# Fitting a helical minibinder to cytidine deaminase

A methionine sits on a strand of cytidine deaminase from Basidiomycota, beside a helix that offers a valine, an alanine and a glycine. Together they make a hydrophobic patch, with charged side chains nearby, where an 88-residue minibinder is modelled to dock. All structures and binding outcomes here are computed, and none comes from an assay.

Target sequence: MSSSTLTDEESKVLIAGALKARDAAYCPYSDFRVGACLLADTGVFFMGCNVENASYGGTICAERTAVVKAVSEGARRFRAIAVATDLNEACSPCGLCRQVLREFMPQEAPILLVIPAHADAQGQAVEVQTISSSMAALLPMSFGPEHLDKPRNAPSVTTG

Starting binder: SLREEVERQARINRRQSIGQDPEFLVLIFEAHLRNLVDNMKKAREGSLEGRERAEMYKAHVRVIIDLLMKKDPAKGRAARRAFLAALQ

A model of the two together, with the target as the first chain:
């Protein structure tokens, strides 16, 4: 599958979608909203938010929510994702989310870390900012589905 | 088939946009229109993939225009005018 460059227009949707997705978060235990907006290779945008659970292991992060929604609709490859939190700084996906994204995203795929609009320490308005990273940067030397398809050494082991 | 895939993607796009406000729908429209124009250029230069993607983005644009017409008809009409102009 060939990759394509993310357009400015697509970036705007991803950023706005991630911020908007936070509004739907179910996070009564942490009060920490996360939103994600995922772009499939088919052009469809999928938004997700964190969904917490009283049993901590049942919590699903915003990135995984977006991924499982997209996969349930038949999408299998993603060109980019944006992630937004309530922090006035960039916040990367957690390690589990990085591996889940790796399953479906090429190494060069942009991962946009959204910093919401806020007031700085001097009270000056700061517009929405984005730090662009990539799958390769966030999970270097990672294991992926292509490794299962590569030729394996077949040593000459004689049984008998 | 391409037709079946385009129809499926348009249906997904409509469902994903339920409850979305007009300002966000305009952003999606602009992204789809940009991709339509870019892929029409590729198709004119002979790209088979470009032709297929142009048809896909055309369907996406139509879906977003329909949603805008329901939620904010003025924005919907403006989007439709821009879409028709881009097809020239």

In the starting model, binder helix 1 lies along target Thr42, Val44, Phe46 and Glu73. Helix 2 follows the target helix from Glu9 to Lys20 and reaches that methionine, Met47. Helix 3 meets the target around Asp41 to Gly43. Each candidate changes the running best, which is initially this design.

## 1. R8T+Q16N+A31K+Y57D

Binder Arg8 hydrogen-bonds to the backbone of target Glu73, while Gln16 rests on target Phe46, Ala31 on Glu9 and Glu10, and Tyr57 on Gly43. The effect of these changes on binding: probable large impairment.

The variant cannot be placed reliably. Lysine may be too long for the space at position 31, despite the acids nearby, but any of the changes could contribute.

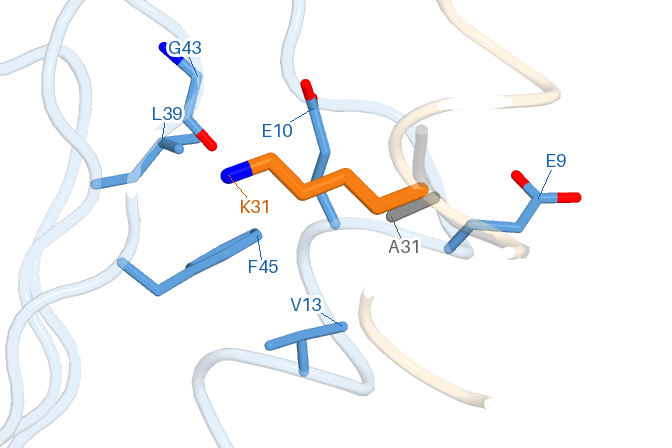
A31K laid onto the earlier pose, with the old side chain gray, the new one orange, and target residues including Glu9, Glu10 and Phe45 blue. Dashes in these pictures mark polar contacts in a single prediction; a bond that most other predictions lack is treated as absent in the text.

## 2. L27Y+I28L

On binder helix 2, Leu27 grazes target Lys12, Val13 and Ala16, and Ile28 sits against Val13. We'd expect this variant to bind far more weakly than the running best.

No dependable pose emerges. Leucine preserves hydrophobicity but moves the branch point, and tyrosine adds bulk, so this stretch may be sensitive to shape.

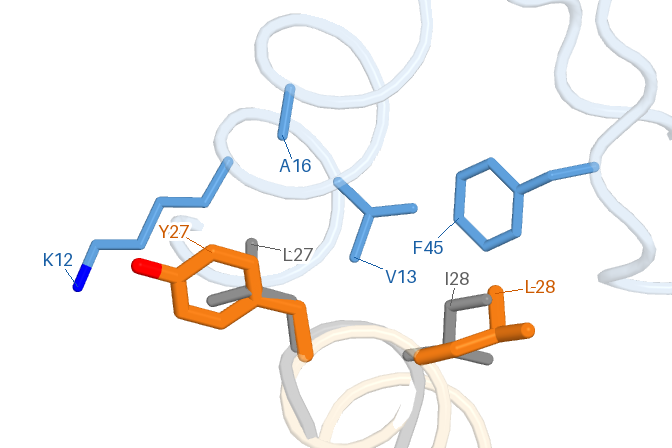
L27Y+I28L beside target Lys12, Val13, Ala16 and Phe45.

## 3. E45K+R62K

Neither Glu45 on binder helix 2 nor Arg62 on helix 3 keeps contact with the target. Against the running best, the variant is predicted to bind far tighter, and both changes carry forward.

The lysines make no lasting contact either, though binder Gln16 now also leans on target Val44. That hardly explains so large a gain. An effect on the binder's fold or overall charge is possible.

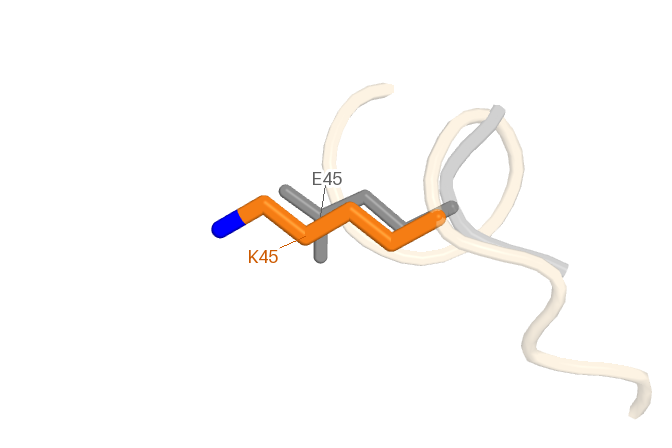
E45K, with no target residue near enough to draw.

## 4. N35D+R53Q

Binder Asn35 on helix 2 hydrogen-bonds to target Glu10, and Arg53 on helix 3 to the backbone of target Asp41. The likely result of this pair is a severe loss of binding.

The model settles on no clear placement. Aspartate lacks asparagine's hydrogen-bond donor and would put a negative charge beside target Glu10, while glutamine may fall short of Asp41. Either could be responsible.

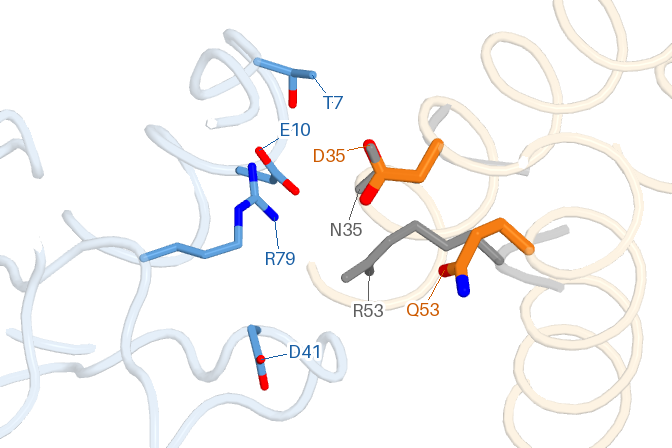
N35D+R53Q laid onto the earlier pose, near target Thr7, Glu10, Asp41 and Arg79.

## 5. S1N+I18E+D38E+D66E

Binder Asp38 on helix 2 brushes target Thr7. Ser1 at the binder's tip, Ile18 on helix 1 and Asp66 on helix 3 have no regular partner. Here we'd expect stronger binding than the running best's, and all four changes are kept.

Glu38 still only skims target Thr7, and the others stay out of contact. Binder Glu49 gains packing against target Ser2, but the contacts offer no clear cause for the improvement.

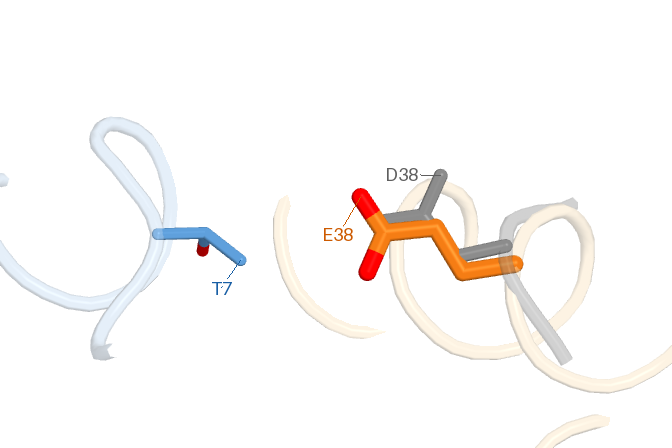
D38E beside target Thr7.

## 6. Q16E+E30L+E49D+Y57M

Binder Gln16 lies on target Val44 and Phe46, Glu30 grazes Glu9, Glu49 hydrogen-bonds to Ser2, and Tyr57 covers Gly43. Variant and running best are predicted to bind about equally, so nothing is adopted.

Glu16 keeps the packing and forms a salt bridge with target Lys69, perhaps offset by repulsion from nearby Glu73. Leu30 and Met57 touch only lightly, and binder Ala31 picks up target Phe45. Asp49 lets go of target Ser2, suggesting that this contact is dispensable.

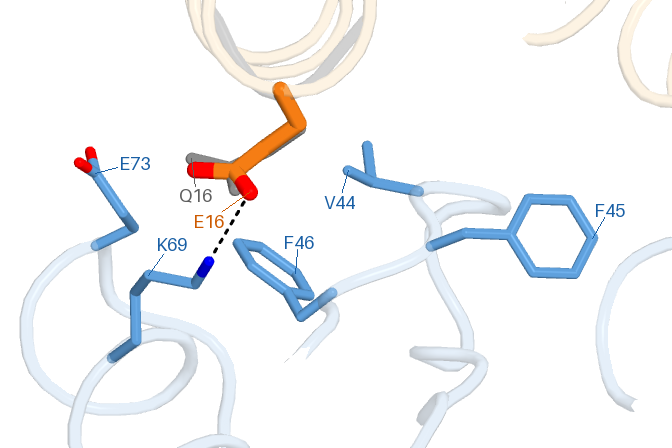
Q16E among target Val44, Phe46, Lys69 and Glu73.

## 7. F24Y+L27N+E30Q+Y57R

Binder Phe24 nestles among target Val13, Ala16, Gly17, Lys20 and Met47. Leu27 and Glu30 skim the target helix, and Tyr57 rests on target Gly43. This set on the target: probable impairment.

Tyr24 retains the packing and hydrogen-bonds to the backbone of target Val13, and Asn27 meets target Lys12. However, Arg57 approaches target Arg79, and binder Arg53 loses its bond to target Asp41. Charge repulsion is a plausible cost, as is burying the new hydroxyl.

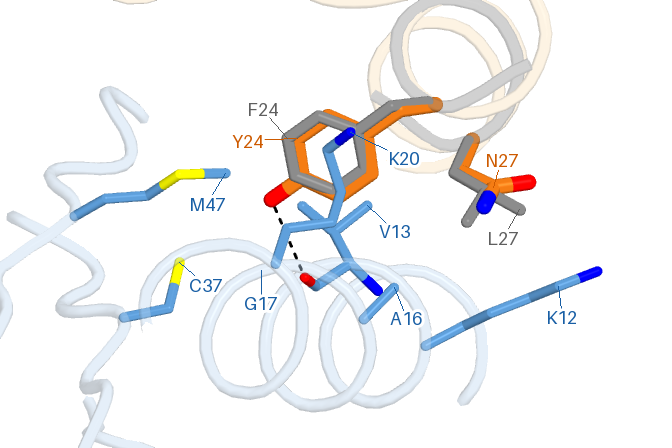
F24Y+L27N against target Lys12, Val13, Ala16, Lys20 and Met47.

## 8. R15F+L27I

Arg15 on binder helix 1 forms a salt bridge with target Glu73, while Leu27 just reaches the target helix. Binding should be weaker than the running best's, according to the prediction.

Ile27 sits more closely on target Lys12 and Val13, but Phe15 scarcely reaches Glu73, and binder Glu49 loses its packing on Ser2. The missing salt bridge probably outweighs any added packing.

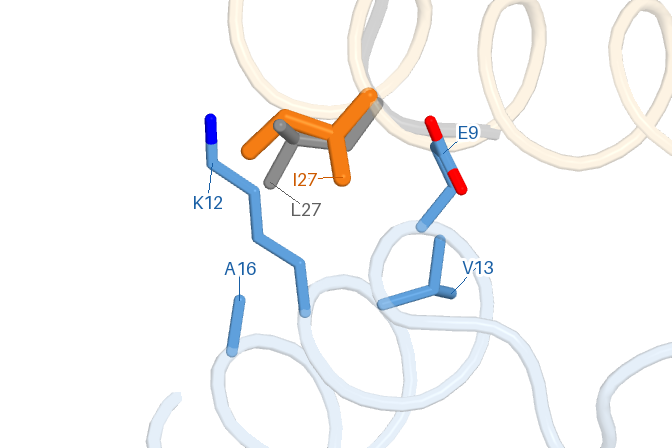
L27I beside target Glu9, Lys12, Val13 and Ala16.

## 9. F24L+I28T+R34E+M56S

Binder Phe24 fills the hydrophobic patch, Ile28 contacts target Val13, Arg34 lies on Thr7 and pairs with Glu9, and Met56 brushes Thr42. So, versus the running best, the variant is computed to bind far more weakly.

The pose shifts. Leu24 now touches target Phe45 and Met47, Thr28 moves to Phe45, and binder Gln9 gives up Thr42 to binder Gln16. Glu34 stays against target Glu9 without a salt bridge. Smaller side chains and a reversed charge plausibly loosen helix 2 together.

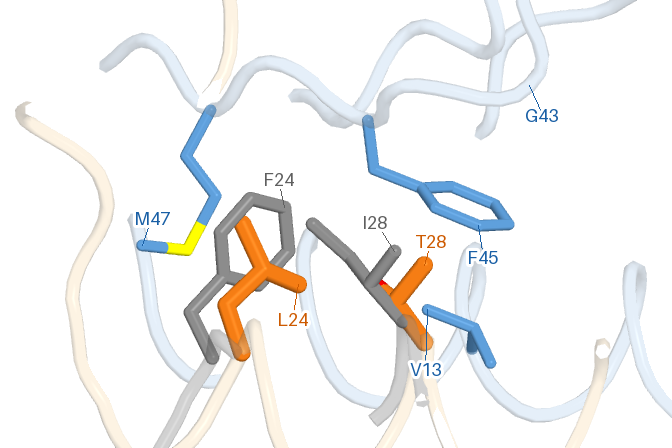
F24L+I28T near target Val13, Gly43, Phe45 and Met47, with the old binder laid onto the new pose.

## 10. Q9N+N13L+E38D+H60Y

Binder Gln9 hydrogen-bonds to target Thr42, and His60 to that residue's backbone. Asn13 leans on target Val44, and Glu38 grazes Thr7. The combination is a probable wash, and the running best stands.

Asn9 touches target Thr42 without the hydrogen bond, and Leu13 and Asp38 draw back. Tyr60 preserves the backbone bond and covers target Gly43 in place of binder Tyr57, which may balance the small losses.

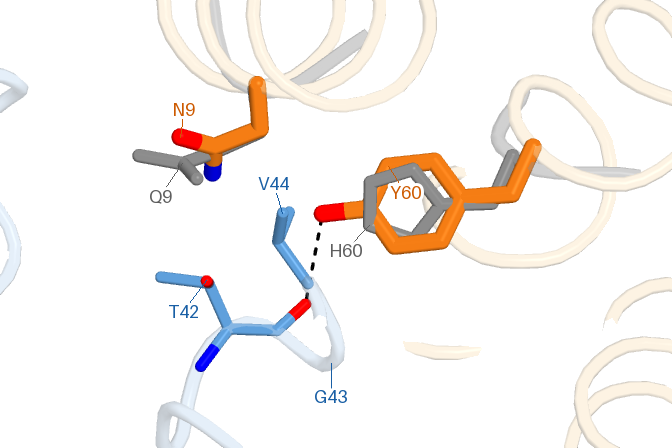
H60Y+Q9N around target Thr42, Gly43 and Val44.

## 11. R15Y+I28P

Binder Arg15 pairs with target Glu73, and Ile28 presses on target Val13. For this variant we'd expect much weaker binding than the running best's.

Its position on the target is uncertain. Proline lacks the backbone NH that a helix needs and probably distorts helix 2, while tyrosine cannot replace arginine's charge.

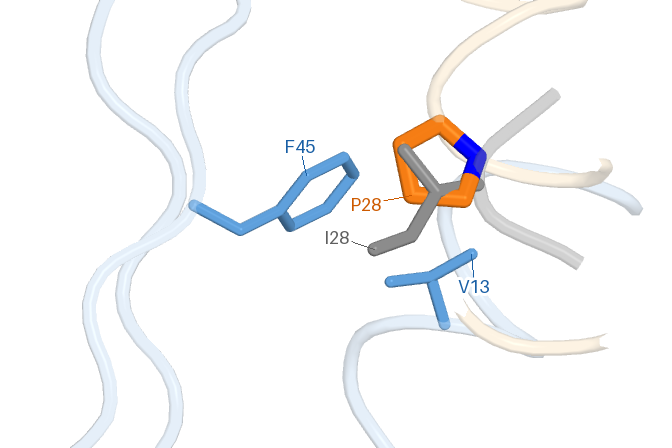
I28P beside target Val13 and Phe45.

## 12. I12F+L27F+N35H+E49Q

Ile12 on binder helix 1 fits against target Val44, Phe46 and Glu73. Leu27 skims the target helix, and Asn35 and Glu49 hydrogen-bond to target Glu10 and Ser2, respectively. Compared with the running best, modelled binding is far weaker.

There is no trustworthy complex to inspect. Putting rings at positions 12, 27 and 35 may crowd the interface, though their effects cannot be separated.

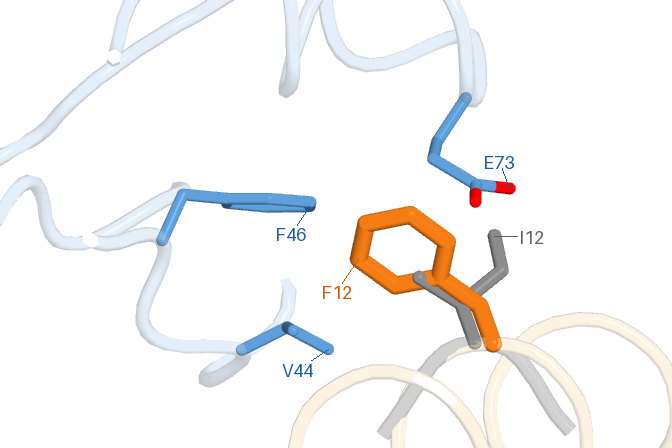
I12F laid onto the earlier pose, near target Val44, Phe46 and Glu73.

## 13. F24E+L27M

Binder Phe24 occupies the patch between target Val13 and Met47, with Leu27 at its edge. The verdict on this pair: probable impairment.

Met27 settles on target Ala16, but Glu24 only brushes Lys20, and binder Asp21 loses its salt bridge to that lysine. A carboxylate is costly to bury, which likely explains why it leaves the patch uncovered.

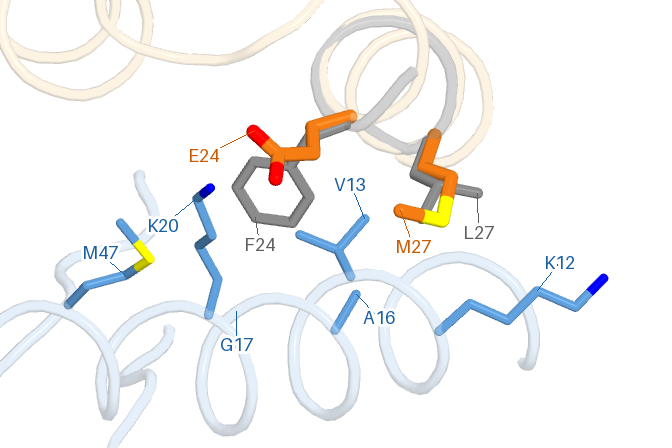
F24E+L27M facing target Val13, Ala16, Gly17, Lys20 and Met47.

## 14. H32T+E49H

His32 on binder helix 2 lies against target Phe45, and Glu49 on helix 3 hydrogen-bonds to target Ser2. We'd expect binding on par with the running best's, so neither change is kept.

Neither new side chain holds on to the target. Both original contacts therefore look peripheral, perhaps unsurprisingly for Ser2, since chain ends are often mobile.

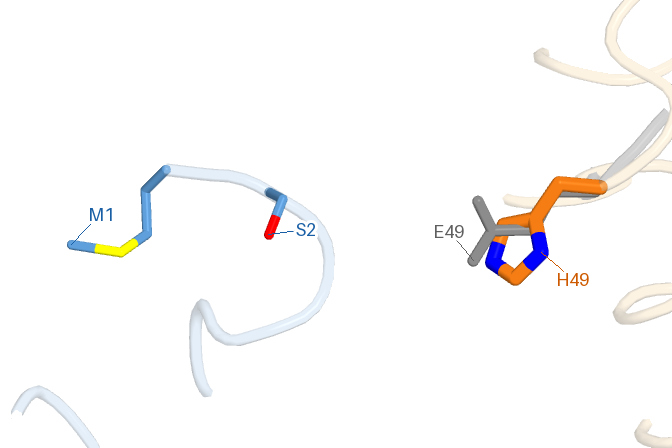
E49H near target Met1 and Ser2.

## 15. R15Y+L27Q+A31K+E49Q

Binder Arg15 bridges to target Glu73, Leu27 grazes the target helix, Ala31 tucks against Glu9 and Glu10, and Glu49 bonds to Ser2. Set against the running best, the variant is predicted to bind far more weakly.

No convincing docking results. R15Y and A31K each appeared in an earlier large loss, so the missing salt bridge and crowding at position 31 are both suspects.

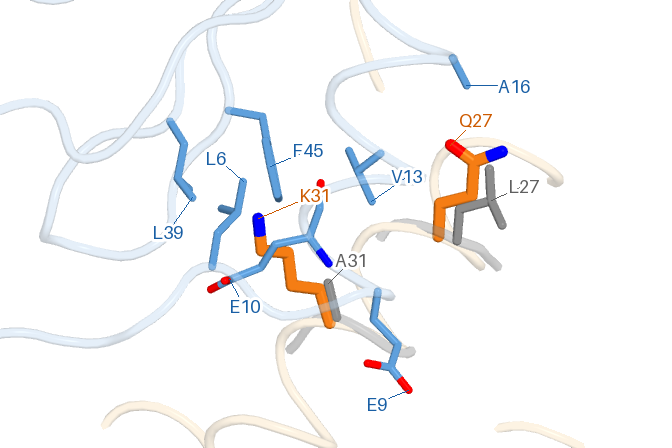
A31K+L27Q laid onto the earlier pose, near target Glu9, Glu10, Val13, Ala16 and Phe45.

## 16. Q16Y+Y57T

Binder Gln16 rests on target Val44 and Phe46, and Tyr57 on target Gly43. These changes probably make little difference to binding, and the running best stays.

Tyr16 lies against target Phe46 and Glu73 and hydrogen-bonds to the latter. Thr57 loses contact, and binder His32 and Glu49 lose their packing. The gains and losses may cancel, or each may simply be small.

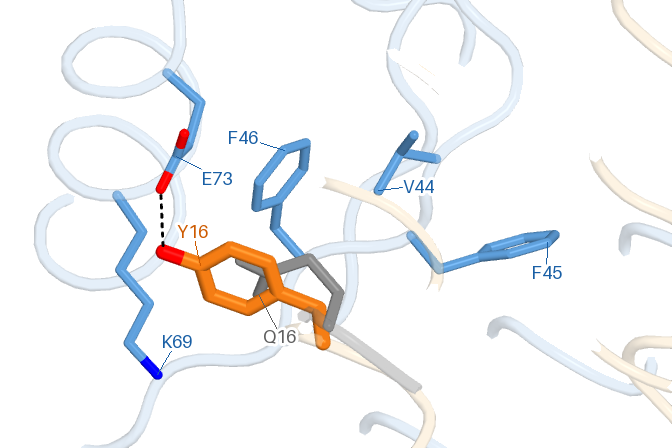
Q16Y among target Val44, Phe46, Lys69 and Glu73.

## 17. Q20Y+F24Q+M56L+H60A

Gln20, in a binder loop, skims target Lys20 and Met47 beside Phe24 in the patch. On helix 3, Met56 brushes target Thr42 and His60 bonds to its backbone. We'd expect binding far below that of the running best.

Tyr20 reaches target Met47, but Gln24 keeps only a glancing touch on Lys20, and Leu56 and Ala60 lose contact. A ring in the loop apparently cannot make up for losing both Phe24 and the His60 hydrogen bond.

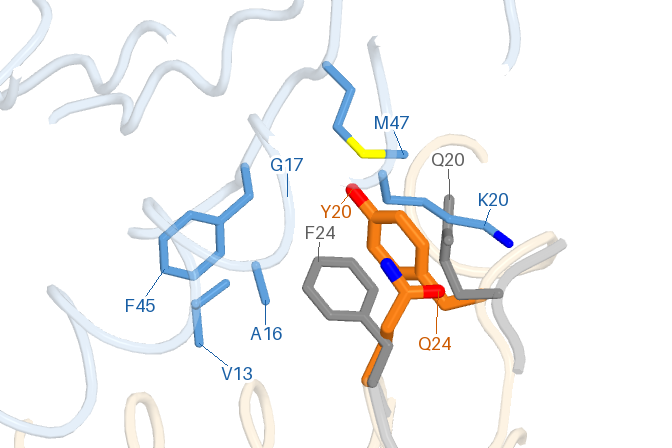
F24Q+Q20Y near target Val13, Ala16, Lys20 and Met47.

## The best design and what this target wants

Candidate 5 is the overall best. It carries S1N+I18E+D38E+E45K+R62K+D66E, has a confidently modelled interface, and is predicted to bind far better than the start.

Final binder: NLREEVERQARINRRQSEGQDPEFLVLIFEAHLRNLVENMKKARKGSLEGRERAEMYKAHVKVIIELLMKKDPAKGRAARRAFLAALQ

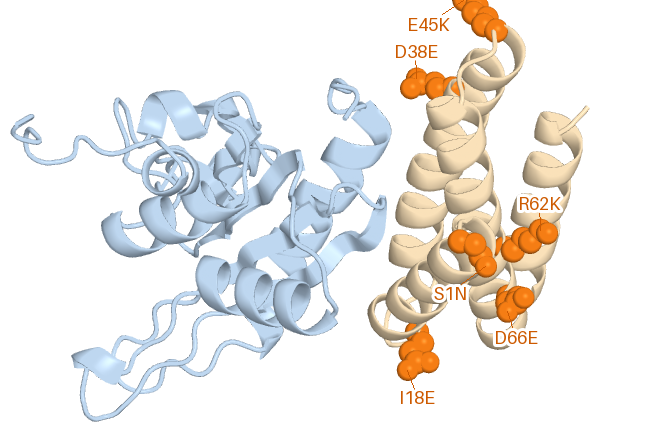
The final complex, with the target pale blue, the binder pale orange, and side chains that differ from the start as orange spheres.

The predictions favor preserving the central contacts. The gains come from changes outside the interface or at its rim, for reasons the contacts leave unclear. Because every candidate combines changes, the preferences at individual positions are inferences.

On binder helix 2, the predictions favor phenylalanine at 24 for the patch around target Val13 and Met47, isoleucine at 28 against Val13, and a small residue at 31. The target's acids appear to want positive charges or hydrogen-bond donors: binder Arg34 for Glu9, Asn35 for Glu10 and Arg15 for Glu73. Binder Ile12 supplies compact packing on target Val44 and Phe46, Asp21 pairs with target Lys20, and Arg53 and His60 bond to the backbone of the target's Asp41–Thr42 loop.

There seems to be room for glutamate or tyrosine at binder position 16, tyrosine at 60, and some variation at 32, 49 and 57. The predictions disfavor smaller or more polar residues at 24, proline at 28, lysine at 31, acids at 34 or 35, aromatics at 12 or 15, and a charge at 57. Binder Leu27 is also safest left alone: its contact is light, but every candidate that replaces it is predicted to bind more weakly.